Scientist: A tryptophan sits right beside the two-cysteine motif of this target, a TlpA family protein disulfide reductase, and the binder is a nanobody modelled against that site.

The target sequence: MGNPVSLADFKGKYVLLDFWASWCVPCRAENPNIVKAFRTYKDKGFTVLGVALERPDDKQLWMDAIHKDQLTWTQVSDFKFWNNDVAKLYGIAAVPQNFLIDPNGKIIEKNIKGEELEKMLTELFVN

The starting nanobody: EVQLVESGGGLVQPGGSLRLSCAASGSIFSIIQMAWYRQAPGKGRELVAGIDTKGTTIYADSVKGRFTISRDNAKNTLYLQMNSLRPEDTAVYYCAFYSSRPGPGGMSEYWGQGTLVTVSS

A model of the two together, with the target as the first chain:
């Protein structure tokens, strides 16, 4: 999916806005944690929006990474590498980076991953 | 100006081992990660293994337990130890270096020309 997507499309949900890339080693290492979170909470008002910093020549690598890492949530890339429009809007200078966004569109956490991600989502959705 | 040169490829029997090396010919500003990719005849290029500056590694499922990626930070050299080789490992292997650079984009990508590994039964 390479079509433009806006954050407004996700109002009413908690969104993990995930800046990553198929070439990004630490991003790929974190992906299983995000998959677990998505599968656990996707029916409870949580979703992920993946924004990948890919070049045009990386399109197949990008699709392969999505498949192999089981990233079944909305994935977008404008294939502008570091000139990615969404990355520029959010001031992204490195990957991985993420933002947890509440149902009203407010950023409530930054760069949360691993056990911190699991703990945070448990607090939001279990208690 | 910077060239990556792979070496260590060749013909090997199934069950054998090879060690691939990748070295840069010039200065690379602030390397942040390195990876090995491979491309078998008639197939797309796929990730084999990756490593970052903190030692985080990733591996394709098909090579876990058989291949080990490592690096020599002092020489900016990347290695791939390939054990228990199988015919399906036959491919051209490419190294890639990623650096953080000043200027637009803030990152550069460097690729080697590839080294052929043939595993013949």
């Amino acid at each position: 999916m390479g079509n433009p997507v806006s954050l407004a499309d996700f109002k009413g949900k908690y969104v993990l806005l995930d800046f990553w890339a198929s070439w990004c080693v630490p991003c790929r290492a974190e992906n299983p944690n995000i998959v677990k979170a998505f599968r656990t909470y996707k029916d409870k008002g949580f979703t992920v929006l993946g924004v990948a910093l890919e070049r045009p020549d990386d399109k197949q690598l990008w699709m392969d990474a999505i498949h192999k890492d089981q990233l079944t949530w909305t994935q977008v890339s404008d294939f502008k590498f570091w000139n990615n429009d969404v990355a520029k809007l959010y001031g992204i200078a490195a990957v991985p980076q993420n933002f947890l966004i509440d149902p009203n569109g407010k950023i409530i956490e930054k760069n949360i991953k691993g056990e911190e991600l699991e703990k945070m989502l448990t607090e939001l959705f279990v208690n | 100006e910077v060239q990556l040169v792979e070496s260590g490829g060749g013909l090997v029997q199934p069950g054998g081992s090879l060690r691939l090396s990748c070295a840069a010919s010039g200065s690379i500003f602030s390397i942040i990660q390195m990876a090995w990719y491979r491309q078998a005849p008639g197939k797309g290029r796929e990730l084999v293994a990756g490593i970052d500056t903190k030692g985080t590694t990733i591996y394709a499922d098909s090579v876990k337990g058989r291949f080990t990626i490592s690096r020599d930070n002092a020489k900016n050299t990347l290695y791939l130890q390939m054990n228990s080789l199988r015919p399906e490992d036959t491919a051209v292997y490419y190294c890639a270096f990623y650096s953080s650079r000043p200027g637009p984009g803030g990152m550069s990508e460097y690729w080697g020309q590839g080294t052929l590994v043939t595993v013949s039964s």

How do they meet?

Colleague: The structures, and every verdict on whether binding rises, falls or holds, are computed rather than measured. Numbering runs sequentially along each chain, with no antibody scheme. The binder's Gln33, Tyr98 and Met107 gather around that tryptophan, target Trp23. Binder Ile58 lies against a neighbouring helix, framework Tyr37 meets target Leu61, and binder Glu109 pairs with target Arg55.

Scientist: What does the first step do, Gln33Val + Gly105Val in CDR1 and CDR3?

Colleague: It is predicted to be damaging. Gln33 hydrogen-bonds to the backbone of target Trp23 and Val25 and rests against both and Cys24, while Gly105 only grazes target Trp82 and Asn83. A valine side chain cannot make those bonds, but the variant has no reliable pose, and either substitution could be responsible.

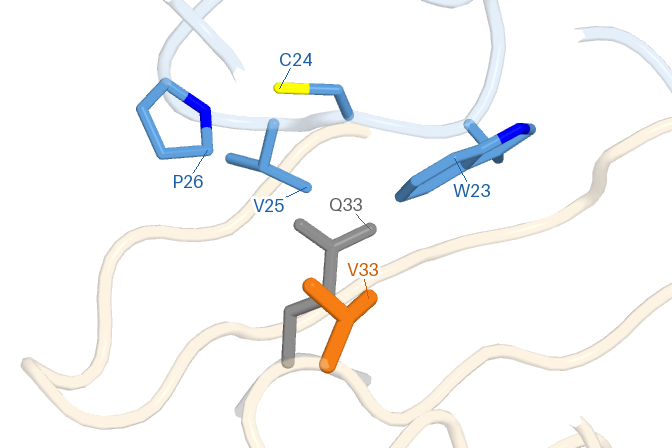
Gln33Val beside target Trp23, Cys24, Val25 and Pro26, with the old side chain gray, the new one orange and target residues blue. The close-ups each come from a single predicted structure, whose polar contacts are dashed; the text goes by what most predictions agree on, which may be fewer bonds.

Scientist: Back on the starting design, what about Tyr98His + Ser108Tyr, both in CDR3?

Colleague: That pair is predicted to be damaging too. Tyr98 lies against target Trp23, whereas Ser108 has no lasting partner. The variant cannot be placed with confidence, so its new contacts are unknown.

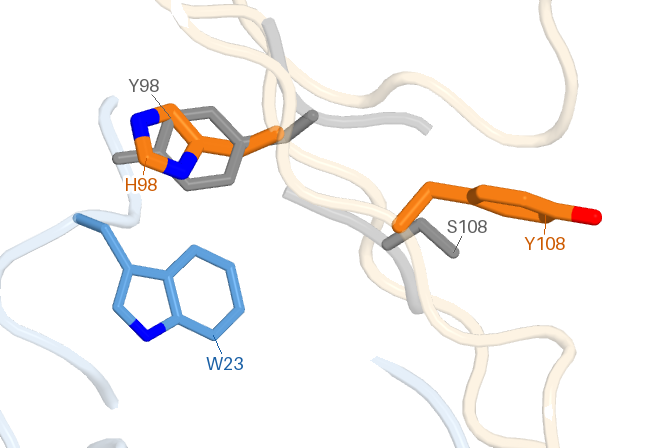
Tyr98His + Ser108Tyr with target Trp23.

Scientist: And Ile58Ser + Gly105Pro, in CDR2 and CDR3?

Colleague: The prediction is that it damages binding, with no dependable pose. Ile58 covers target Val25, Arg28 and Ala29. Small, polar serine would offer that helix less nonpolar surface, and proline could restrict the shape of CDR3.

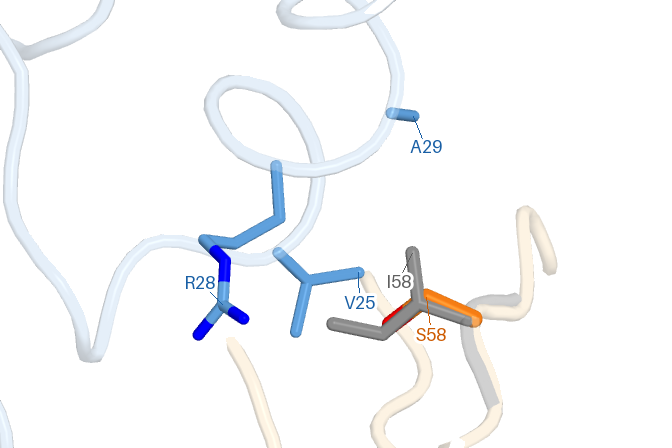
Ile58Ser, laid onto the earlier design's pose, with target Val25, Arg28 and Ala29.

Scientist: How does Tyr98His fare alone?

Colleague: It is predicted to be damaging by itself. No trustworthy pose emerges, but histidine's smaller, more polar ring probably suits target Trp23 less well than tyrosine's.

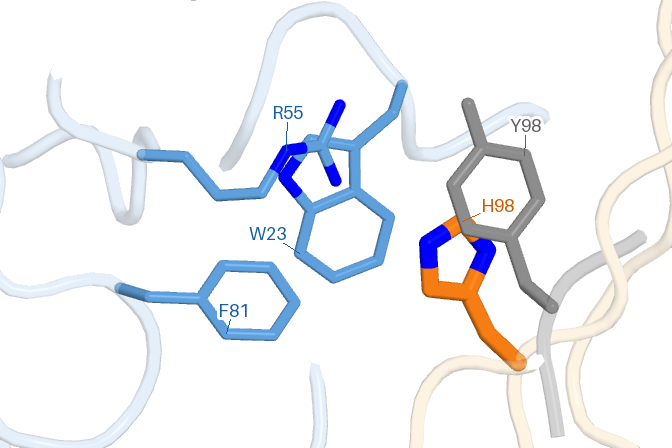
Tyr98His among target Trp23, Arg55 and Phe81.

Scientist: And Ser108Tyr alone?

Colleague: Also damaging, by prediction. Serine has no steady contact to lose and the variant's placement is uncertain, so the contacts don't explain it.

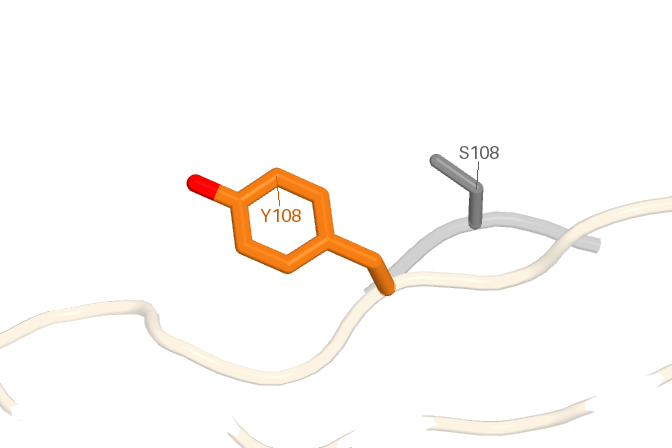
Ser108Tyr, with no target residue near enough to draw.

Scientist: What happens with Thr56Asp + Ile58Val in CDR2?

Colleague: This step is predicted to be damaging, and it gives no convincing pose. Thr56 skims target Val25 and Ala29, so aspartate might put a charge by a nonpolar patch. Valine also shortens the side chain lying on that helix, and the two effects aren't separated.

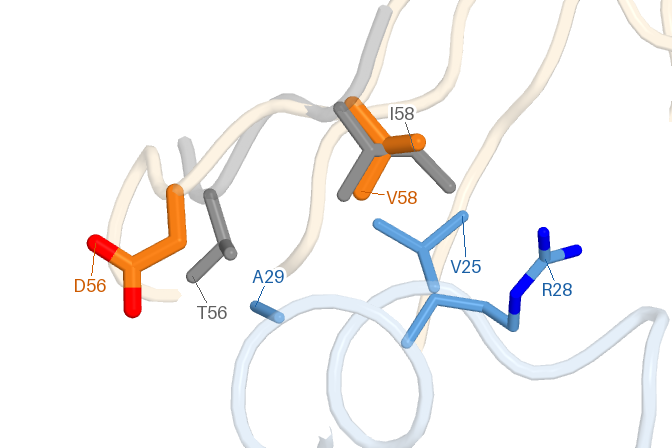
Thr56Asp + Ile58Val near target Val25, Arg28 and Ala29.

Scientist: What about larger residues in that loop, Gly50Val + Ile58Trp?

Colleague: They are expected to be damaging. Gly50 just reaches target Val25, and Ile58 already sits against the helix. Added bulk may crowd that face, though there is no reliable pose to confirm it.

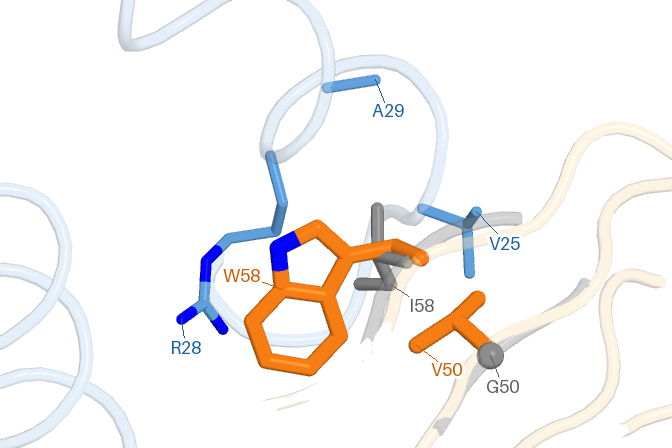
Gly50Val + Ile58Trp, laid onto the earlier design's pose, with target Val25, Arg28 and Ala29.

Scientist: And Tyr98Phe + Met107Gly in CDR3?

Colleague: The predicted effect is damaging, so the start remains the best design so far. Met107 nestles against target Trp23, Phe81 and Trp82. Phenylalanine keeps a ring at 98, whereas glycine removes the side chain serving that aromatic cluster. That makes glycine the likelier cause, but it isn't isolated, and the pose is uncertain.

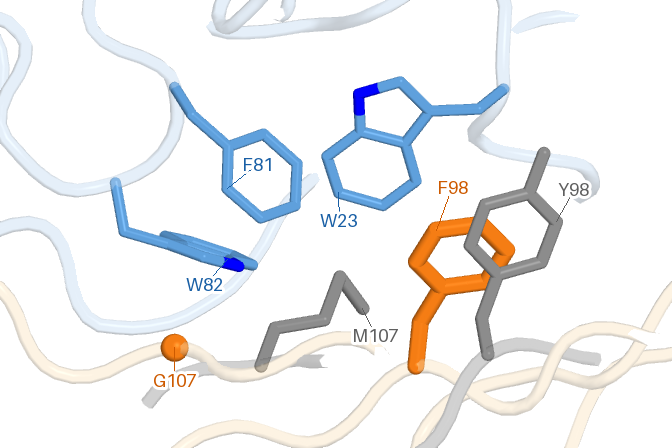
Tyr98Phe + Met107Gly with target Trp23, Phe81 and Trp82.

Scientist: What comes of Thr56Val + Glu109Arg, in CDR2 and CDR3?

Colleague: It is predicted to be strongly advantageous and becomes the best design so far. Glu109 forms a salt bridge with target Arg55 but sits near the negative Asp58. Arginine reverses this, bridging to Asp58 while lying near the positive Arg55. Val56 skims target Val25 and Ala29 as threonine does. Elsewhere, binder Arg45 gains a backbone hydrogen bond with target Gln60, and Met107 loses its packing against target Trp82.

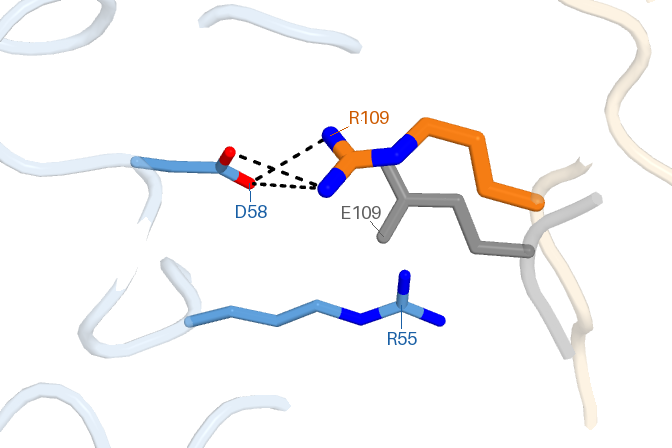
Glu109Arg with target Arg55 and Asp58.

Scientist: From that design, what does Tyr98Glu + Arg109Gly do?

Colleague: It is predicted to be severely damaging. Glu98 still meets target Trp23 and adds a salt bridge to Arg55, but Gly109 gives up the bridge to target Asp58. The pose shifts: binder Pro102 reaches target Trp82, while the Arg45 hydrogen bond and Met107's contact with Trp23 disappear. A new salt bridge evidently need not repay such losses.

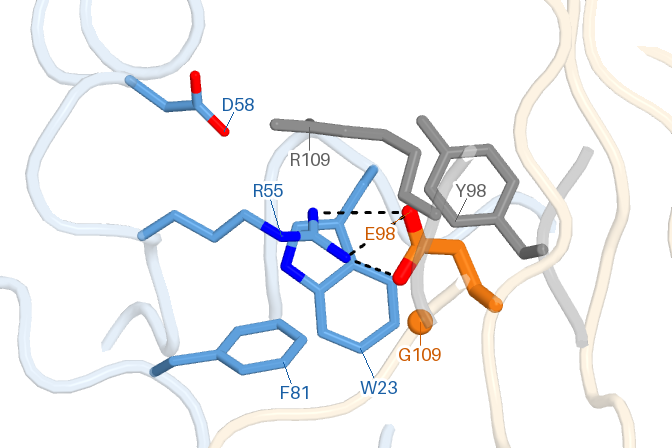
Tyr98Glu + Arg109Gly with target Trp23, Arg55, Asp58 and Phe81.

Scientist: And Arg109Glu alone, keeping Val56?

Colleague: That reversal is predicted to be strongly damaging. Glutamate cannot pair with target Asp58, and no dependable pose remains. This isolates position 109: Val56 doesn't sustain the earlier gain without arginine.

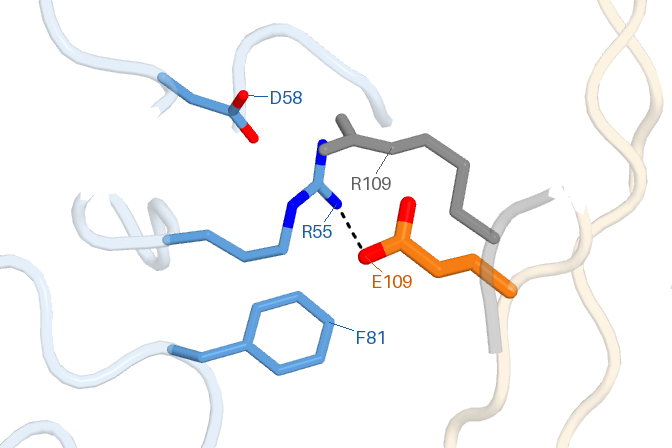
Arg109Glu near target Arg55, Asp58 and Phe81.

Scientist: What about Ile51Leu in CDR2?

Colleague: It is predicted to be advantageous and is carried forward. Both isomers merely brush target Val25, so the contacts offer no explanation. Leucine's different branching may help the loop settle.

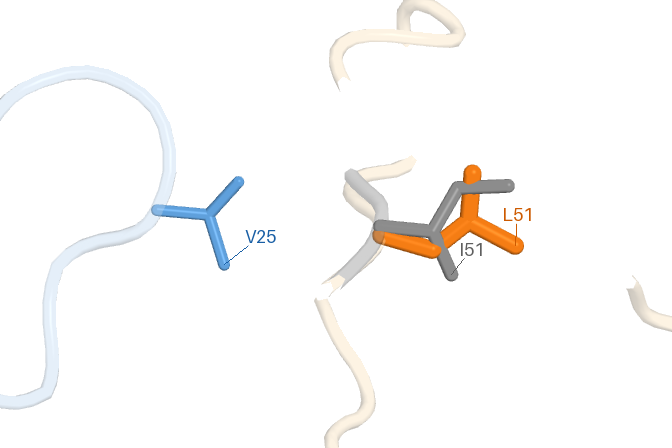
Ile51Leu beside target Val25.

Scientist: How does Ser108Tyr fare on this background?

Colleague: Here it is predicted to be severely damaging. Serine and tyrosine each touch target Arg55 only lightly, leaving the cause unclear, but tyrosine is now disfavored on two backgrounds.

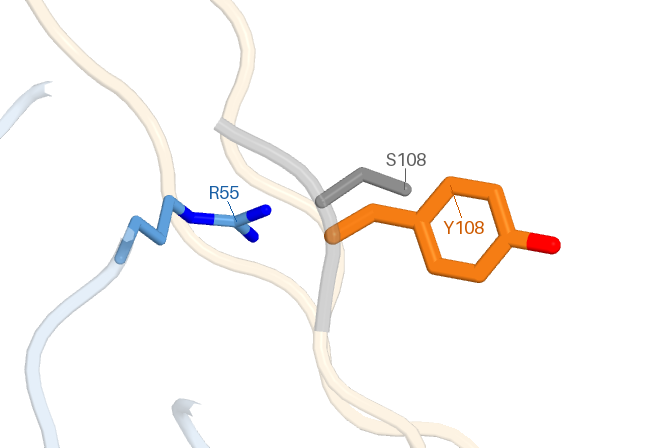
Ser108Tyr beside target Arg55.

Scientist: And Val56Ile + Arg109Asp?

Colleague: Strongly damaging, the prediction says. Ile56 sits more fully against target Val25 and Pro26, and binder Gln33 and Pro102 gain packing too. However, Asp109 bridges to target Arg55 instead of Asp58, and binder Arg45 loses target Gln60 and Leu61. Given the other substitutions at 109, I infer that pairing with Asp58 matters more than the extra packing.

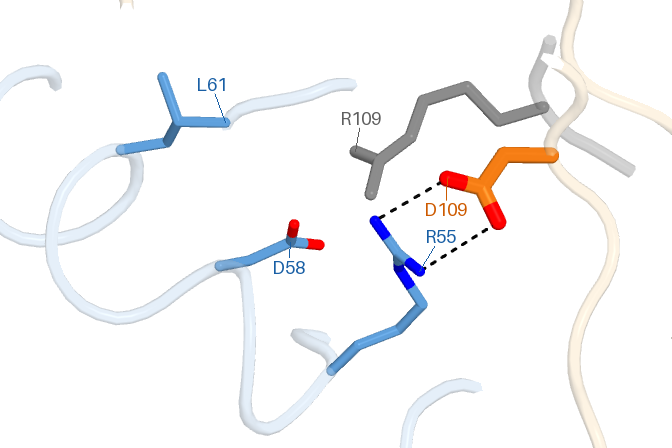
Arg109Asp with target Arg55, Asp58 and Leu61.

Scientist: What does Ile58Val + Ser108Lys do?

Colleague: The pair is predicted to be advantageous, and both join the best design so far. Binder Val58 keeps target Arg28 and Ala29 but no longer presses on Val25, and framework Leu47 now meets Arg28. Lys108, like serine, only grazes target Arg55. The shorter valine may let the framework approach, but neither substitution can take sole credit.

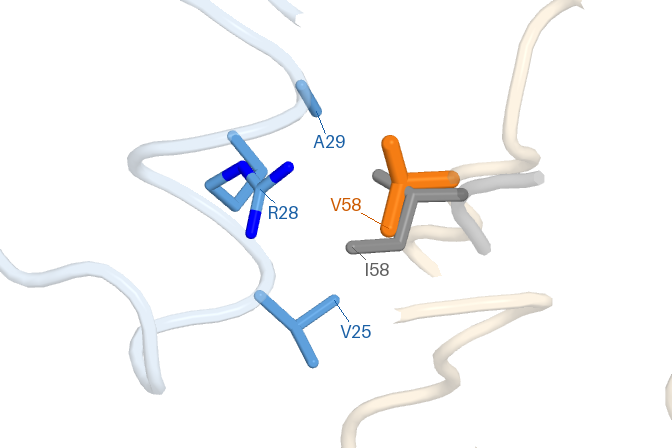
Ile58Val with target Val25, Arg28 and Ala29.

Scientist: And Gly105Ser + Arg109Glu?

Colleague: This step is predicted to be very damaging, with no reliable pose. In the best design so far, Gly105 has a backbone hydrogen bond with target Trp82, and Arg109 lies along target Arg55 while bridging to Asp58. Glutamate alone is costly in an earlier step, so this says little about serine.

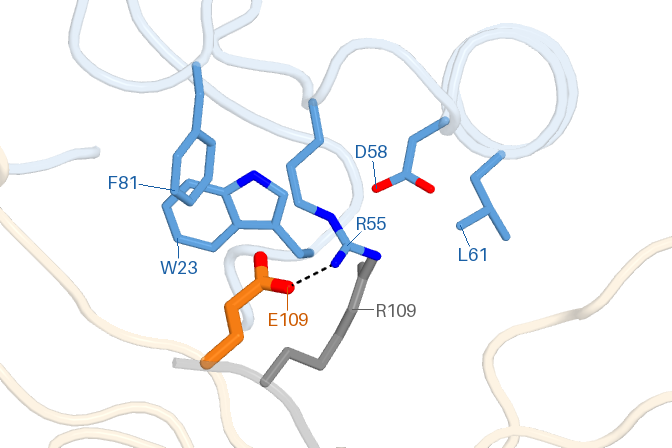
Arg109Glu among target Trp23, Arg55, Asp58, Leu61 and Phe81.

Scientist: What about replacing two glycines, Gly50Asp + Gly105His?

Colleague: Severe damage to binding is predicted. Aspartate could bring charge and bulk beside the nonpolar target Val25, and histidine could disturb the backbone bond with target Trp82. Without a credible pose, both remain guesses.

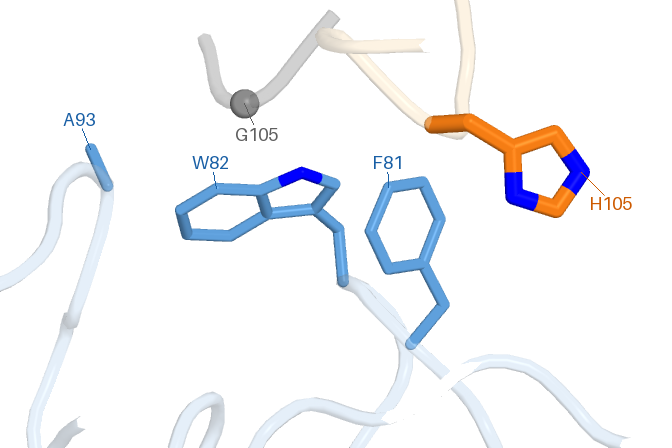
Gly105His, laid onto the earlier design's pose, with target Phe81, Trp82 and Ala93.

Scientist: And Gly105Glu + Lys108Ser?

Colleague: It is predicted to be tolerated, about level with the best design so far, which stays unchanged. Glu105 loses the backbone bond and only brushes target Phe81 and Trp82. Ser108 grazes target Arg55 as lysine does, and Arg109 stops packing against it. Neither Gly105 nor Lys108 seems essential, unless the two changes offset each other.

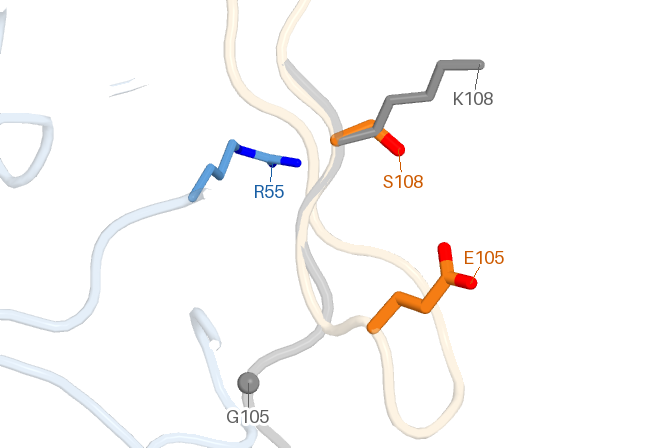
Gly105Glu + Lys108Ser with target Arg55, the old binder laid onto the new pose.

Scientist: Which design is best overall?

Colleague: The one carrying Ile51Leu + Thr56Val + Ile58Val + Ser108Lys + Glu109Arg. It is predicted to bind far better than the start, with a confidently modelled interface.

Its sequence: EVQLVESGGGLVQPGGSLRLSCAASGSIFSIIQMAWYRQAPGKGRELVAGLDTKGVTVYADSVKGRFTISRDNAKNTLYLQMNSLRPEDTAVYYCAFYSSRPGPGGMKRYWGQGTLVTVSS

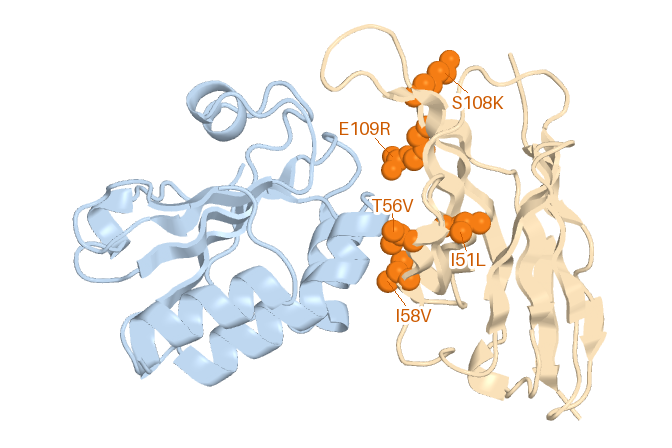
The whole final complex, with the target pale blue, the binder pale orange and side chains that differ from the start as orange spheres.

Scientist: So what does this target want from a binder?

Colleague: The predictions most clearly favor arginine at binder position 109, reaching target Asp58, over an acidic residue paired with Arg55. Around target Trp23, they favor keeping Tyr98's ring, and probably Gln33's hydrogen-bonding amide and Met107's flexible nonpolar chain, though those two are only changed alongside other residues.

On the target helix bearing Val25 to Ala29, the favored CDR2 has modest aliphatic side chains: Leu51, Val56 and Val58. The framework takes part too, with Tyr37 and Arg45 on target Leu61, Leu47 on target Arg28, and Glu46 bridging to target Lys68.

The predictions argue against glutamate, aspartate or glycine at binder position 109, histidine at 98 and tyrosine at 108. With less certainty, because the evidence comes from paired substitutions, they also disfavor enlarging Gly50, aspartate at 56, and serine or tryptophan at 58.